Antibody recognition of a GDP-mannose pyrophosphatase

The target, GDP-mannose pyrophosphatase from Planctomycetota, possibly a single domain of it: MNHEQEHSILWSGDYFRVIKRGTWEIAQRHHCSGVVGIIPITNDNEVILVEQYREPLRKNVIEFSAGLVGDESGSEHESLKKAAQRELLEETGYKAVDWTYLGNGPTSAGLTNETIHYFLATKLKQINHGGGIDNESITVHHIPFHELNSWLASQESNGKILDIKIYAGLYWLNCHFK

The starting antibody Fv: VH: QVQLVQSGAEVKKPGSSVKVSCKASGYTFTIPLIHWVRQAPGQGLEWIGYIYRPRDATEYNQKFKDKATITADESTNTAYMELSSLRSEDTAVYYCARLPSGSNYWGQGTLVTVSS VL: DIQMTQSPSTLSASVGDRVTITCSASSSLYNIHWYQQKPGKAPKLLIYTTSNLASGVPARFSGSGSGTEFTLTISSLQPDDFATYYCHQFNREPWTFGQGTKVEVK

This is the structural model for those sequences.
Amino acid sequence: MNHEQEHSILWSGDYFRVIKRGTWEIAQRHHCSGVVGIIPITNDNEVILVEQYREPLRKNVIEFSAGLVGDESGSEHESLKKAAQRELLEETGYKAVDWTYLGNGPTSAGLTNETIHYFLATKLKQINHGGGIDNESITVHHIPFHELNSWLASQESNGKILDIKIYAGLYWLNCHFK
Amino acid sequence: QVQLVQSGAEVKKPGSSVKVSCKASGYTFTIPLIHWVRQAPGQGLEWIGYIYRPRDATEYNQKFKDKATITADESTNTAYMELSSLRSEDTAVYYCARLPSGSNYWGQGTLVTVSS
Amino acid sequence: DIQMTQSPSTLSASVGDRVTITCSASSSLYNIHWYQQKPGKAPKLLIYTTSNLASGVPARFSGSGSGTEFTLTISSLQPDDFATYYCHQFNREPWTFGQGTKVEVK
Repeated sequence: MNHEQEHSILWSGDYFRVIKRGTWEIAQRHHCSGVVGIIPITNDNEVILVEQYREPLRKNVIEFSAGLVGDESGSEHESLKKAAQRELLEETGYKAVDWTYLGNGPTSAGLTNETIHYFLATKLKQINHGGGIDNESITVHHIPFHELNSWLASQESNGKILDIKIYAGLYWLNCHFK
Repeated sequence: QVQLVQSGAEVKKPGSSVKVSCKASGYTFTIPLIHWVRQAPGQGLEWIGYIYRPRDATEYNQKFKDKATITADESTNTAYMELSSLRSEDTAVYYCARLPSGSNYWGQGTLVTVSS
Repeated sequence: DIQMTQSPSTLSASVGDRVTITCSASSSLYNIHWYQQKPGKAPKLLIYTTSNLASGVPARFSGSGSGTEFTLTISSLQPDDFATYYCHQFNREPWTFGQGTKVEVK
């Protein structure tokens, strides 16, 4: 009756492992399958994006603020929101009064069980200048929504990579500003 | 270079407890997944459990789940294993280790001797 | 629990000998690891995922096998190789070690 634990560990590193489940080879973070992403909008209708160097791509990437979920509480929604609040502050220097859950989806369904959950964050208050913690070096961008499409095109033509999830964010942003 | 430095040898009476420390060190490097393994005198190796520090998540070999408690203190970059209700059979060298596939680092070991 | 049984438990050998140690698992495994341990020292990773040499390990060491049967071979034993060797499975919890094989001077 119990279907639990029908896998073998093929490889284990510091931060993730590769398992075999049936015929599938699967990448899993240790004790974590959840990620939060945050779409922050300032009171002046600016969208906040971040930029950082991503070693797997060896390039700077423009993306929404995001981070791993910590399993500190009992409620899944409260865990996700707490993680989103922490990541927004750490990466961008903002706190937000209003949080709206937008949805979730897999990041790479053929490779990993990782799921990213998105929040809209509004009524922002700047606490500090952001830029990340520890060894992170994060550039924070403030882009008026009416300039966002042209700004993104300019970044791409300057050789920066746009995270594909920005396009999902454009859908949500267009709904918000309707 | 990554190093795991353990606390010194302990001599304990039956029924008491002991807490062994393991400090990860190195230039800007942390070791997120710390395992504990024991070796009784003249015997082989037994896996006790681990802590994944970023999530404060532990897993235990069932044999040791009522004997060992694994914790970490992030402010000091130190993992701990506490052994409770010590018996003479708990006499062993206890190692902390980083056991990723392809690369391992082991602490120097901590001898815990339990005698009346 | 997956039992790992090594053979032989003790092996007497001379420098230059070809040494073979076997490890049998009670259930099929995708891979195993081998460790070397000298008296008073922590174990040292020798071979990972059945056949890959860890960094700094001499080419005289090799590993092979699949399923339930695995082998560590030392092609020409050197003085530094007198030690105890352990196999280890990391496929399924609890992760278990073989009982060890002591390679000693004849």

The site centres on the target strand from Ser8 to Ser12, the loop that follows through Tyr15, and a second loop bearing His30 to Cys32, with Leu68 to Gly70 nearby. The light chain meets the start of the strand, while the heavy chain covers its end and both loops. Residues are numbered sequentially along each chain, not by an antibody convention. Nothing here has been assayed; all structures and effects on binding are a model's predictions.

1. The first round puts lysine in place of heavy-chain Pro32 (CDR-H1) and valine in place of heavy-chain Ala57 (CDR-H2). The predicted effect is strongly negative. Proline rests against target Asp14 and Tyr15, and alanine against target His31, but the variant cannot be placed reliably on the target. Neither mutation can be blamed separately, and the starting antibody remains the working design.

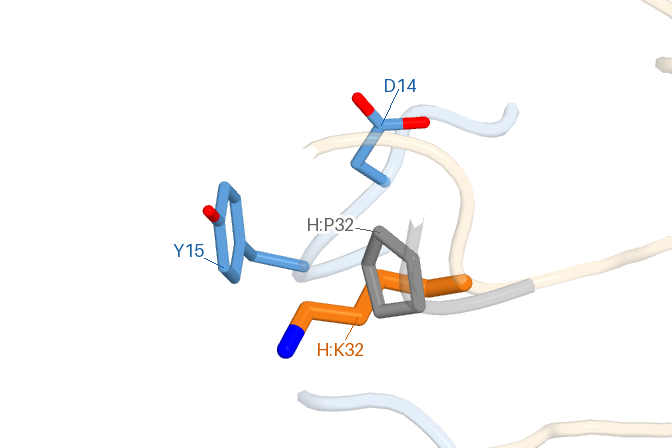
Lysine (new, orange) in place of heavy-chain Pro32 (old, gray), with target Asp14 and Tyr15 (blue). Here and below, any dashes link polar atoms that lie close in one sampled model; the discussion ignores those that don't recur across predictions.

2. Tyrosine in place of light-chain Glu93 (CDR-L3) leaves predicted binding essentially unchanged. The glutamate has no lasting partner, whereas the ring reaches target Ile9. Meanwhile heavy-chain Glu59 loses contact with target His31, perhaps offsetting the gain. The mutation is not kept.

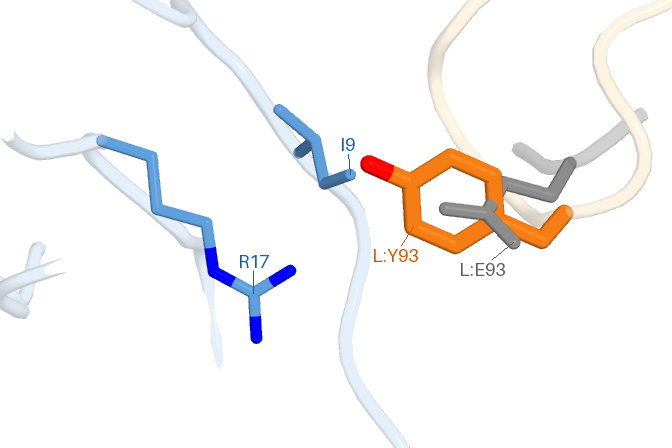
Tyrosine in place of light-chain Glu93, with target Ile9 and Arg17.

3. With glutamate in place of light-chain Tyr30 (CDR-L1), predicted binding is reduced. Tyrosine spans target Ser8, Leu10 and Lys20; glutamate keeps Leu10 and forms a salt bridge with Lys20. The charge pair apparently does not repay the loss of the ring's broader coverage, and tyrosine stays.

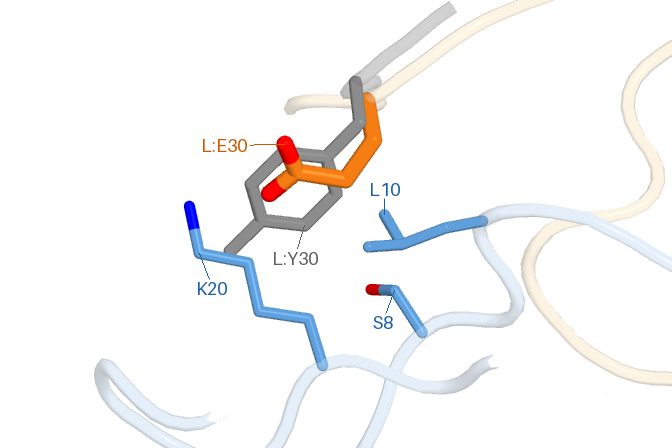
Glutamate in place of light-chain Tyr30, with target Ser8, Leu10 and Lys20.

4. Glutamate in place of heavy-chain Leu33 (CDR-H1) is predicted to be severely damaging and is dropped. Leucine lies against target His30, while the variant yields no dependable complex. Burying a carboxylate may be costly here, though there are no new contacts to confirm this.

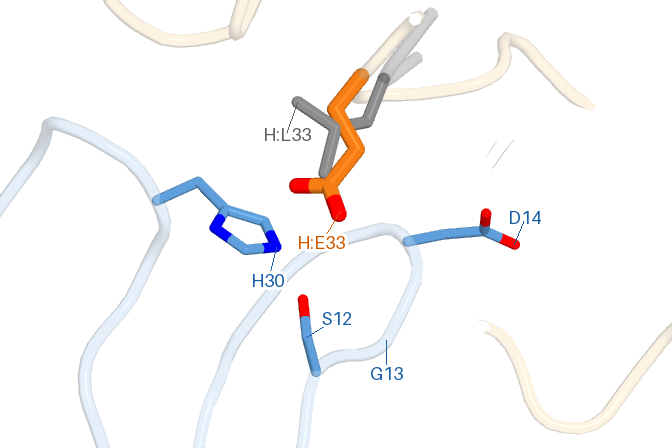
Glutamate in place of heavy-chain Leu33, laid onto the earlier design's pose, with target Ser12, Gly13, Asp14 and His30.

5. For phenylalanine in place of heavy-chain Leu33, the predicted effect is also strongly negative. Leucine's contact with target His30 again gives way to an uncertain binding mode. Hydrophobicity alone seems insufficient, possibly because a rigid ring cannot fit the space. Leucine is retained.

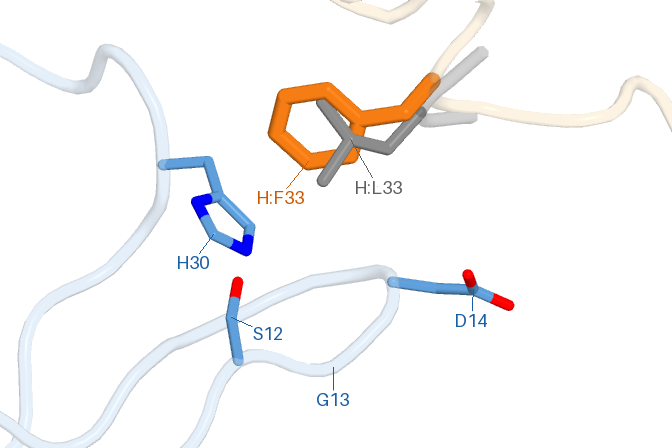
Phenylalanine in place of heavy-chain Leu33, with target Ser12, Gly13, Asp14 and His30.

6. This round combines tyrosine in place of heavy-chain Arg55 (CDR-H2) with valine in place of light-chain Tyr30, and predicted binding is reduced. The new tyrosine preserves arginine's contacts with target His31 and Gly70 but lacks its hydrogen bond to the Val69 backbone. Valine reaches only target Leu10, giving up Ser8 and Lys20. Either loss could matter, and both mutations are discarded.

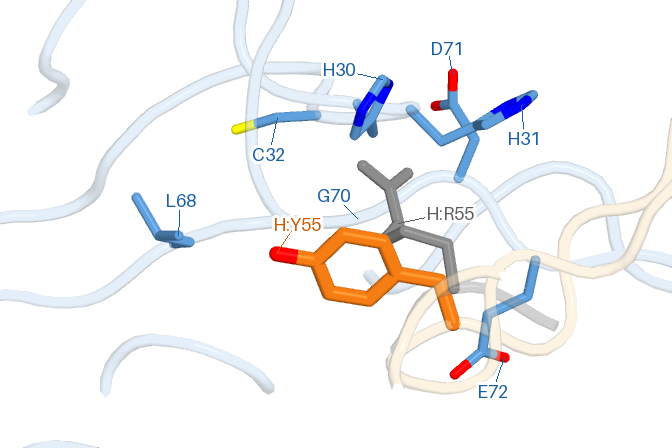
Tyrosine in place of heavy-chain Arg55, with target residues including His31, Cys32, Leu68 and Gly70.

7. Leucine in place of heavy-chain Tyr50 (CDR-H2) and valine in place of heavy-chain Ser101 (CDR-H3) are together predicted to be damaging. Tyrosine both touches and hydrogen-bonds to target His31; leucine does neither, although heavy-chain Glu59 gains a hydrogen bond there. Valine stays against target Trp11 but loses both of serine's hydrogen bonds to the Ser12 backbone. Lost polar pairing is a plausible cause at either position, and neither mutation is kept.

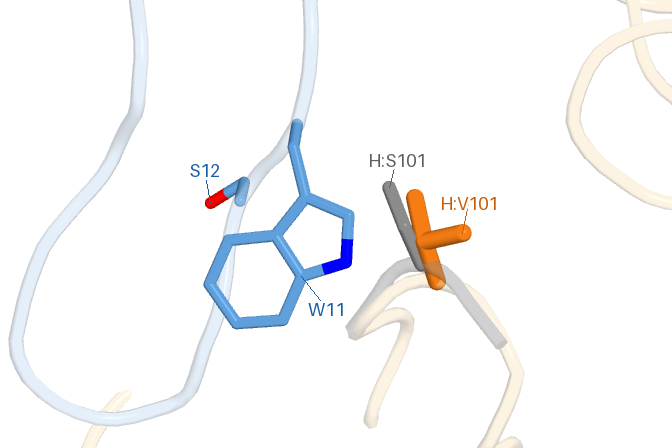
Valine in place of heavy-chain Ser101, with target Trp11 and Ser12.

8. With methionine in place of heavy-chain Leu33 and alanine in place of heavy-chain Pro100 (CDR-H3), predicted binding is improved. Position 33 still meets target His30 and position 100 target Gly13, so the contacts do not explain the gain. Flexible methionine may settle more comfortably, or alanine may relax the loop. Both enter the working design.

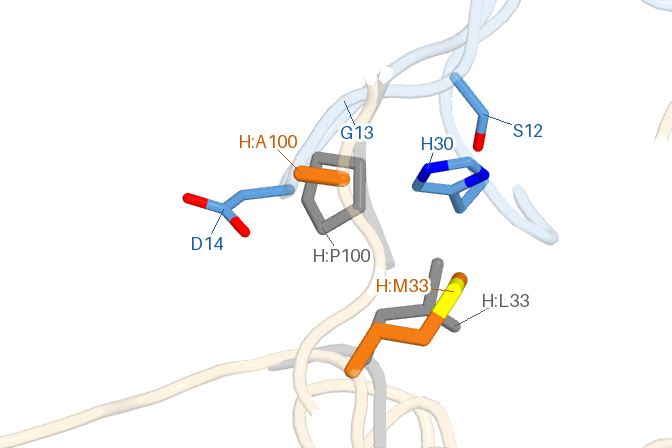
Alanine in place of heavy-chain Pro100 and methionine in place of heavy-chain Leu33, with target Ser12, Gly13, Asp14 and His30.

9. Phenylalanine in place of heavy-chain Tyr52 (CDR-H2) accompanies arginine in place of light-chain Asn91 (CDR-L3). Predicted binding is greatly reduced. The ring still lies against target His30 and His31. Arginine keeps the backbone pairing with target Ile9 but exchanges asparagine's additional hydrogen bond to that backbone for one to Ser8. Heavy-chain Arg55 also parts from target Cys32. The exchanged bond or the missing tyrosine hydroxyl could be responsible, and the pair is set aside.

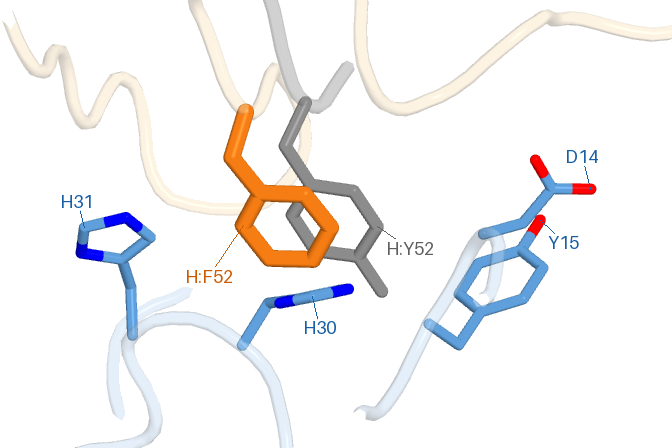
Phenylalanine in place of heavy-chain Tyr52, with target Asp14, Tyr15, His30 and His31.

10. Valine in place of heavy-chain Ser101, now alone, has a strongly negative predicted effect. Contact with target Trp11 and backbone pairing with Ser12 survive, but valine has no hydroxyl for the second bond to the Ser12 backbone. That bond appears important, although heavy-chain Arg55 also loses one to the target His31 backbone. Serine stays.

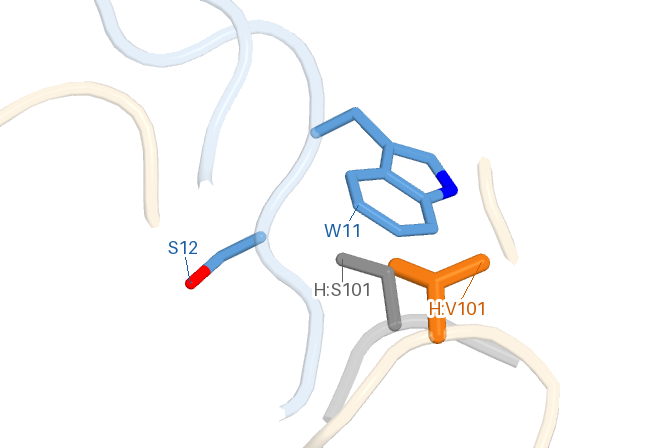
Valine in place of heavy-chain Ser101, with target Trp11 and Ser12.

11. Leucine in place of light-chain Phe90 (CDR-L3) is predicted to be damaging. In the working design the ring covers target Ile9 and Leu10, whereas leucine only grazes Ile9. Light-chain Trp95 gains contact with Ile9, and heavy-chain Arg55 loses its bond to the target His31 backbone. The hydrophobic patch seems to need the larger ring, which is retained.

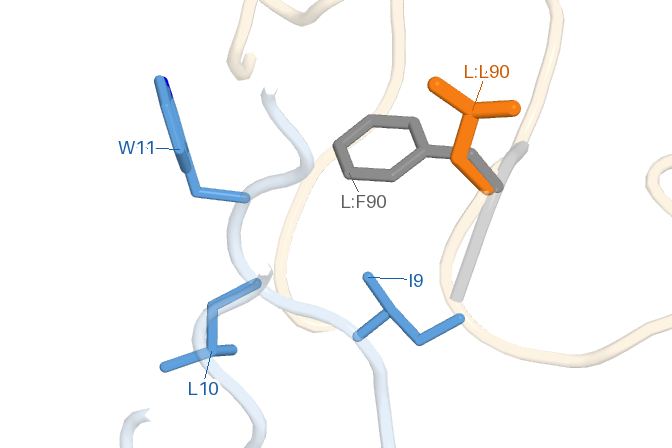
Leucine in place of light-chain Phe90, with target Ile9, Leu10 and Trp11.

12. For phenylalanine in place of heavy-chain Arg55, the predicted effect is positive. Arginine at this stage hydrogen-bonds to the target His31 and Val69 backbones and touches His31 and Cys32. Phenylalanine gives up the bonds but extends the packing to Leu68, Val69 and Gly70, suggesting that this largely nonpolar patch rewards coverage. The tyrosine of round 6 covers less, but its companion mutation and different background prevent a direct comparison. Phenylalanine joins the working design.

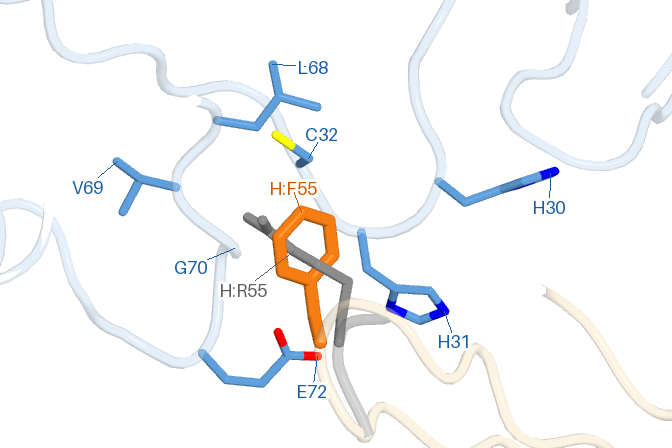
Phenylalanine in place of heavy-chain Arg55, with target residues including His31, Cys32, Leu68, Val69 and Gly70.

13. Glutamate in place of light-chain Tyr30 returns, and predicted binding is about unchanged. Glutamate again touches target Leu10 and pairs with Lys20. Here the tyrosine contacts only Leu10, so there may be less to lose than in round 3. The mutation is not adopted.

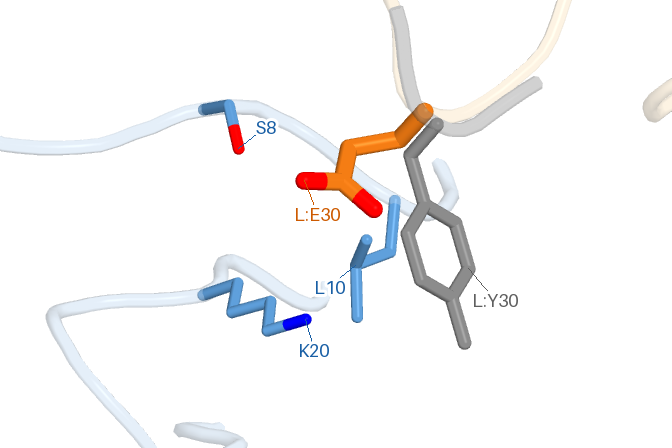
Glutamate in place of light-chain Tyr30, with target Ser8, Leu10 and Lys20.

14. Valine in place of heavy-chain Ala100, together with glutamate in place of light-chain Tyr30, is predicted to be tolerated, with no clear gain. Valine reaches target Asp14 as well as Gly13, and glutamate adds packing and a salt bridge at target Lys20 while keeping Leu10. More contacts need not mean stronger predicted binding, and the working design stands.

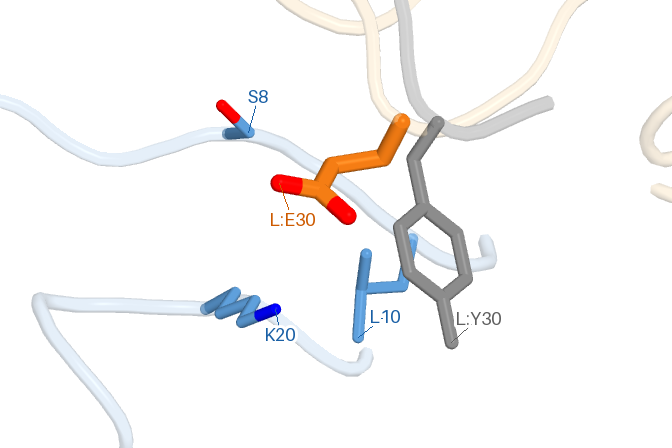
Glutamate in place of light-chain Tyr30, with target Ser8, Leu10 and Lys20.

15. Tyrosine in place of light-chain Glu93 and glutamate in place of light-chain Trp95, both in CDR-L3, are together predicted to be advantageous. Tyrosine gains contact with target Ile9, while neither residue at 95 engages the target consistently. Light-chain Asn31 regains a hydrogen bond to the target Leu10 backbone, and heavy-chain Glu59 leaves target His31. Since tyrosine alone is neutral in round 2, the gain may depend on Glu95 or on the intervening mutations. Both are kept.

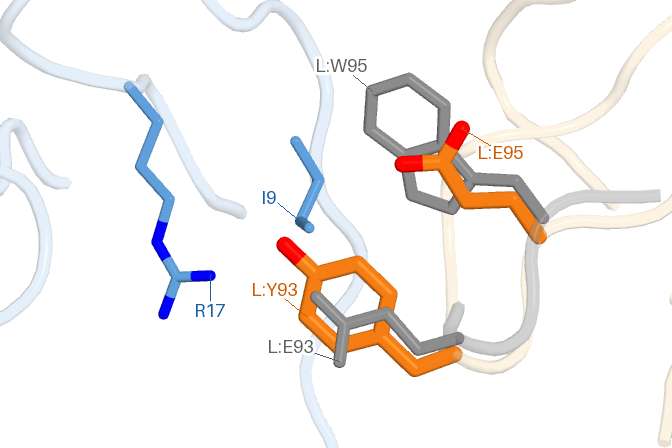
Tyrosine in place of light-chain Glu93 and glutamate in place of light-chain Trp95, with target Ile9 and Arg17.

The best design carries heavy-chain Met33, Phe55 and Ala100 with light-chain Tyr93 and Glu95. Its interface is modelled with confidence, and its predicted binding is greatly improved over the start.

Its sequence: VH: QVQLVQSGAEVKKPGSSVKVSCKASGYTFTIPMIHWVRQAPGQGLEWIGYIYRPFDATEYNQKFKDKATITADESTNTAYMELSSLRSEDTAVYYCARLASGSNYWGQGTLVTVSS VL: DIQMTQSPSTLSASVGDRVTITCSASSSLYNIHWYQQKPGKAPKLLIYTTSNLASGVPARFSGSGSGTEFTLTISSLQPDDFATYYCHQFNRYPETFGQGTKVEVK

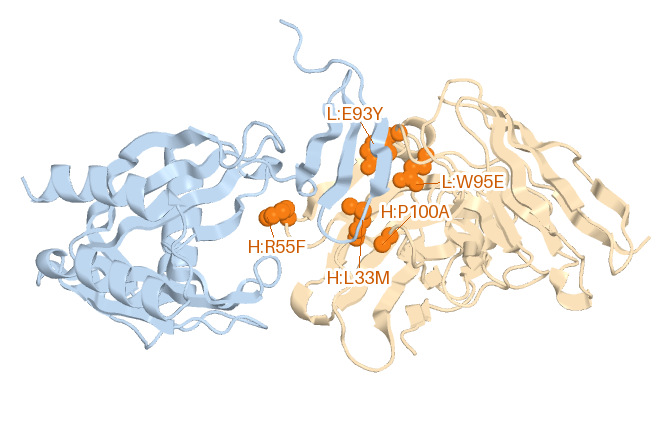
The final complex, with the target pale blue, the antibody pale orange and side chains that differ from the start as orange spheres.

The predictions favor a binder that hydrogen-bonds to the target strand's backbone, through heavy-chain Ser101 at Ser12 and light-chain Asn91 and Asn31 at Ile9 and Leu10. The evidence is clearest for the serine. Aromatic rings at light-chain 30, 90 and 93 cover the strand's side chains, with Tyr93 favored alongside Glu95. Heavy-chain Tyr50 and Tyr52 meet the target's histidine loop, and phenylalanine at heavy-chain 55 suits the patch around Cys32, Leu68 and Gly70. Flexible, nonpolar methionine at heavy-chain 33 and small alanine at 100 are favored as a pair. The final model also has salt bridges, never probed by mutation, from heavy-chain Arg98 to target Asp14 and from light-chain Arg92 to target Glu6.

The predictions disfavor glutamate or phenylalanine at heavy-chain 33, valine at heavy-chain 101 and leucine at light-chain 90. They also weigh heavily against heavy-chain Lys32 with Val57, and heavy-chain Phe52 with light-chain Arg91. Trading the ring at light-chain 30 for a salt bridge to target Lys20 brings no predicted gain.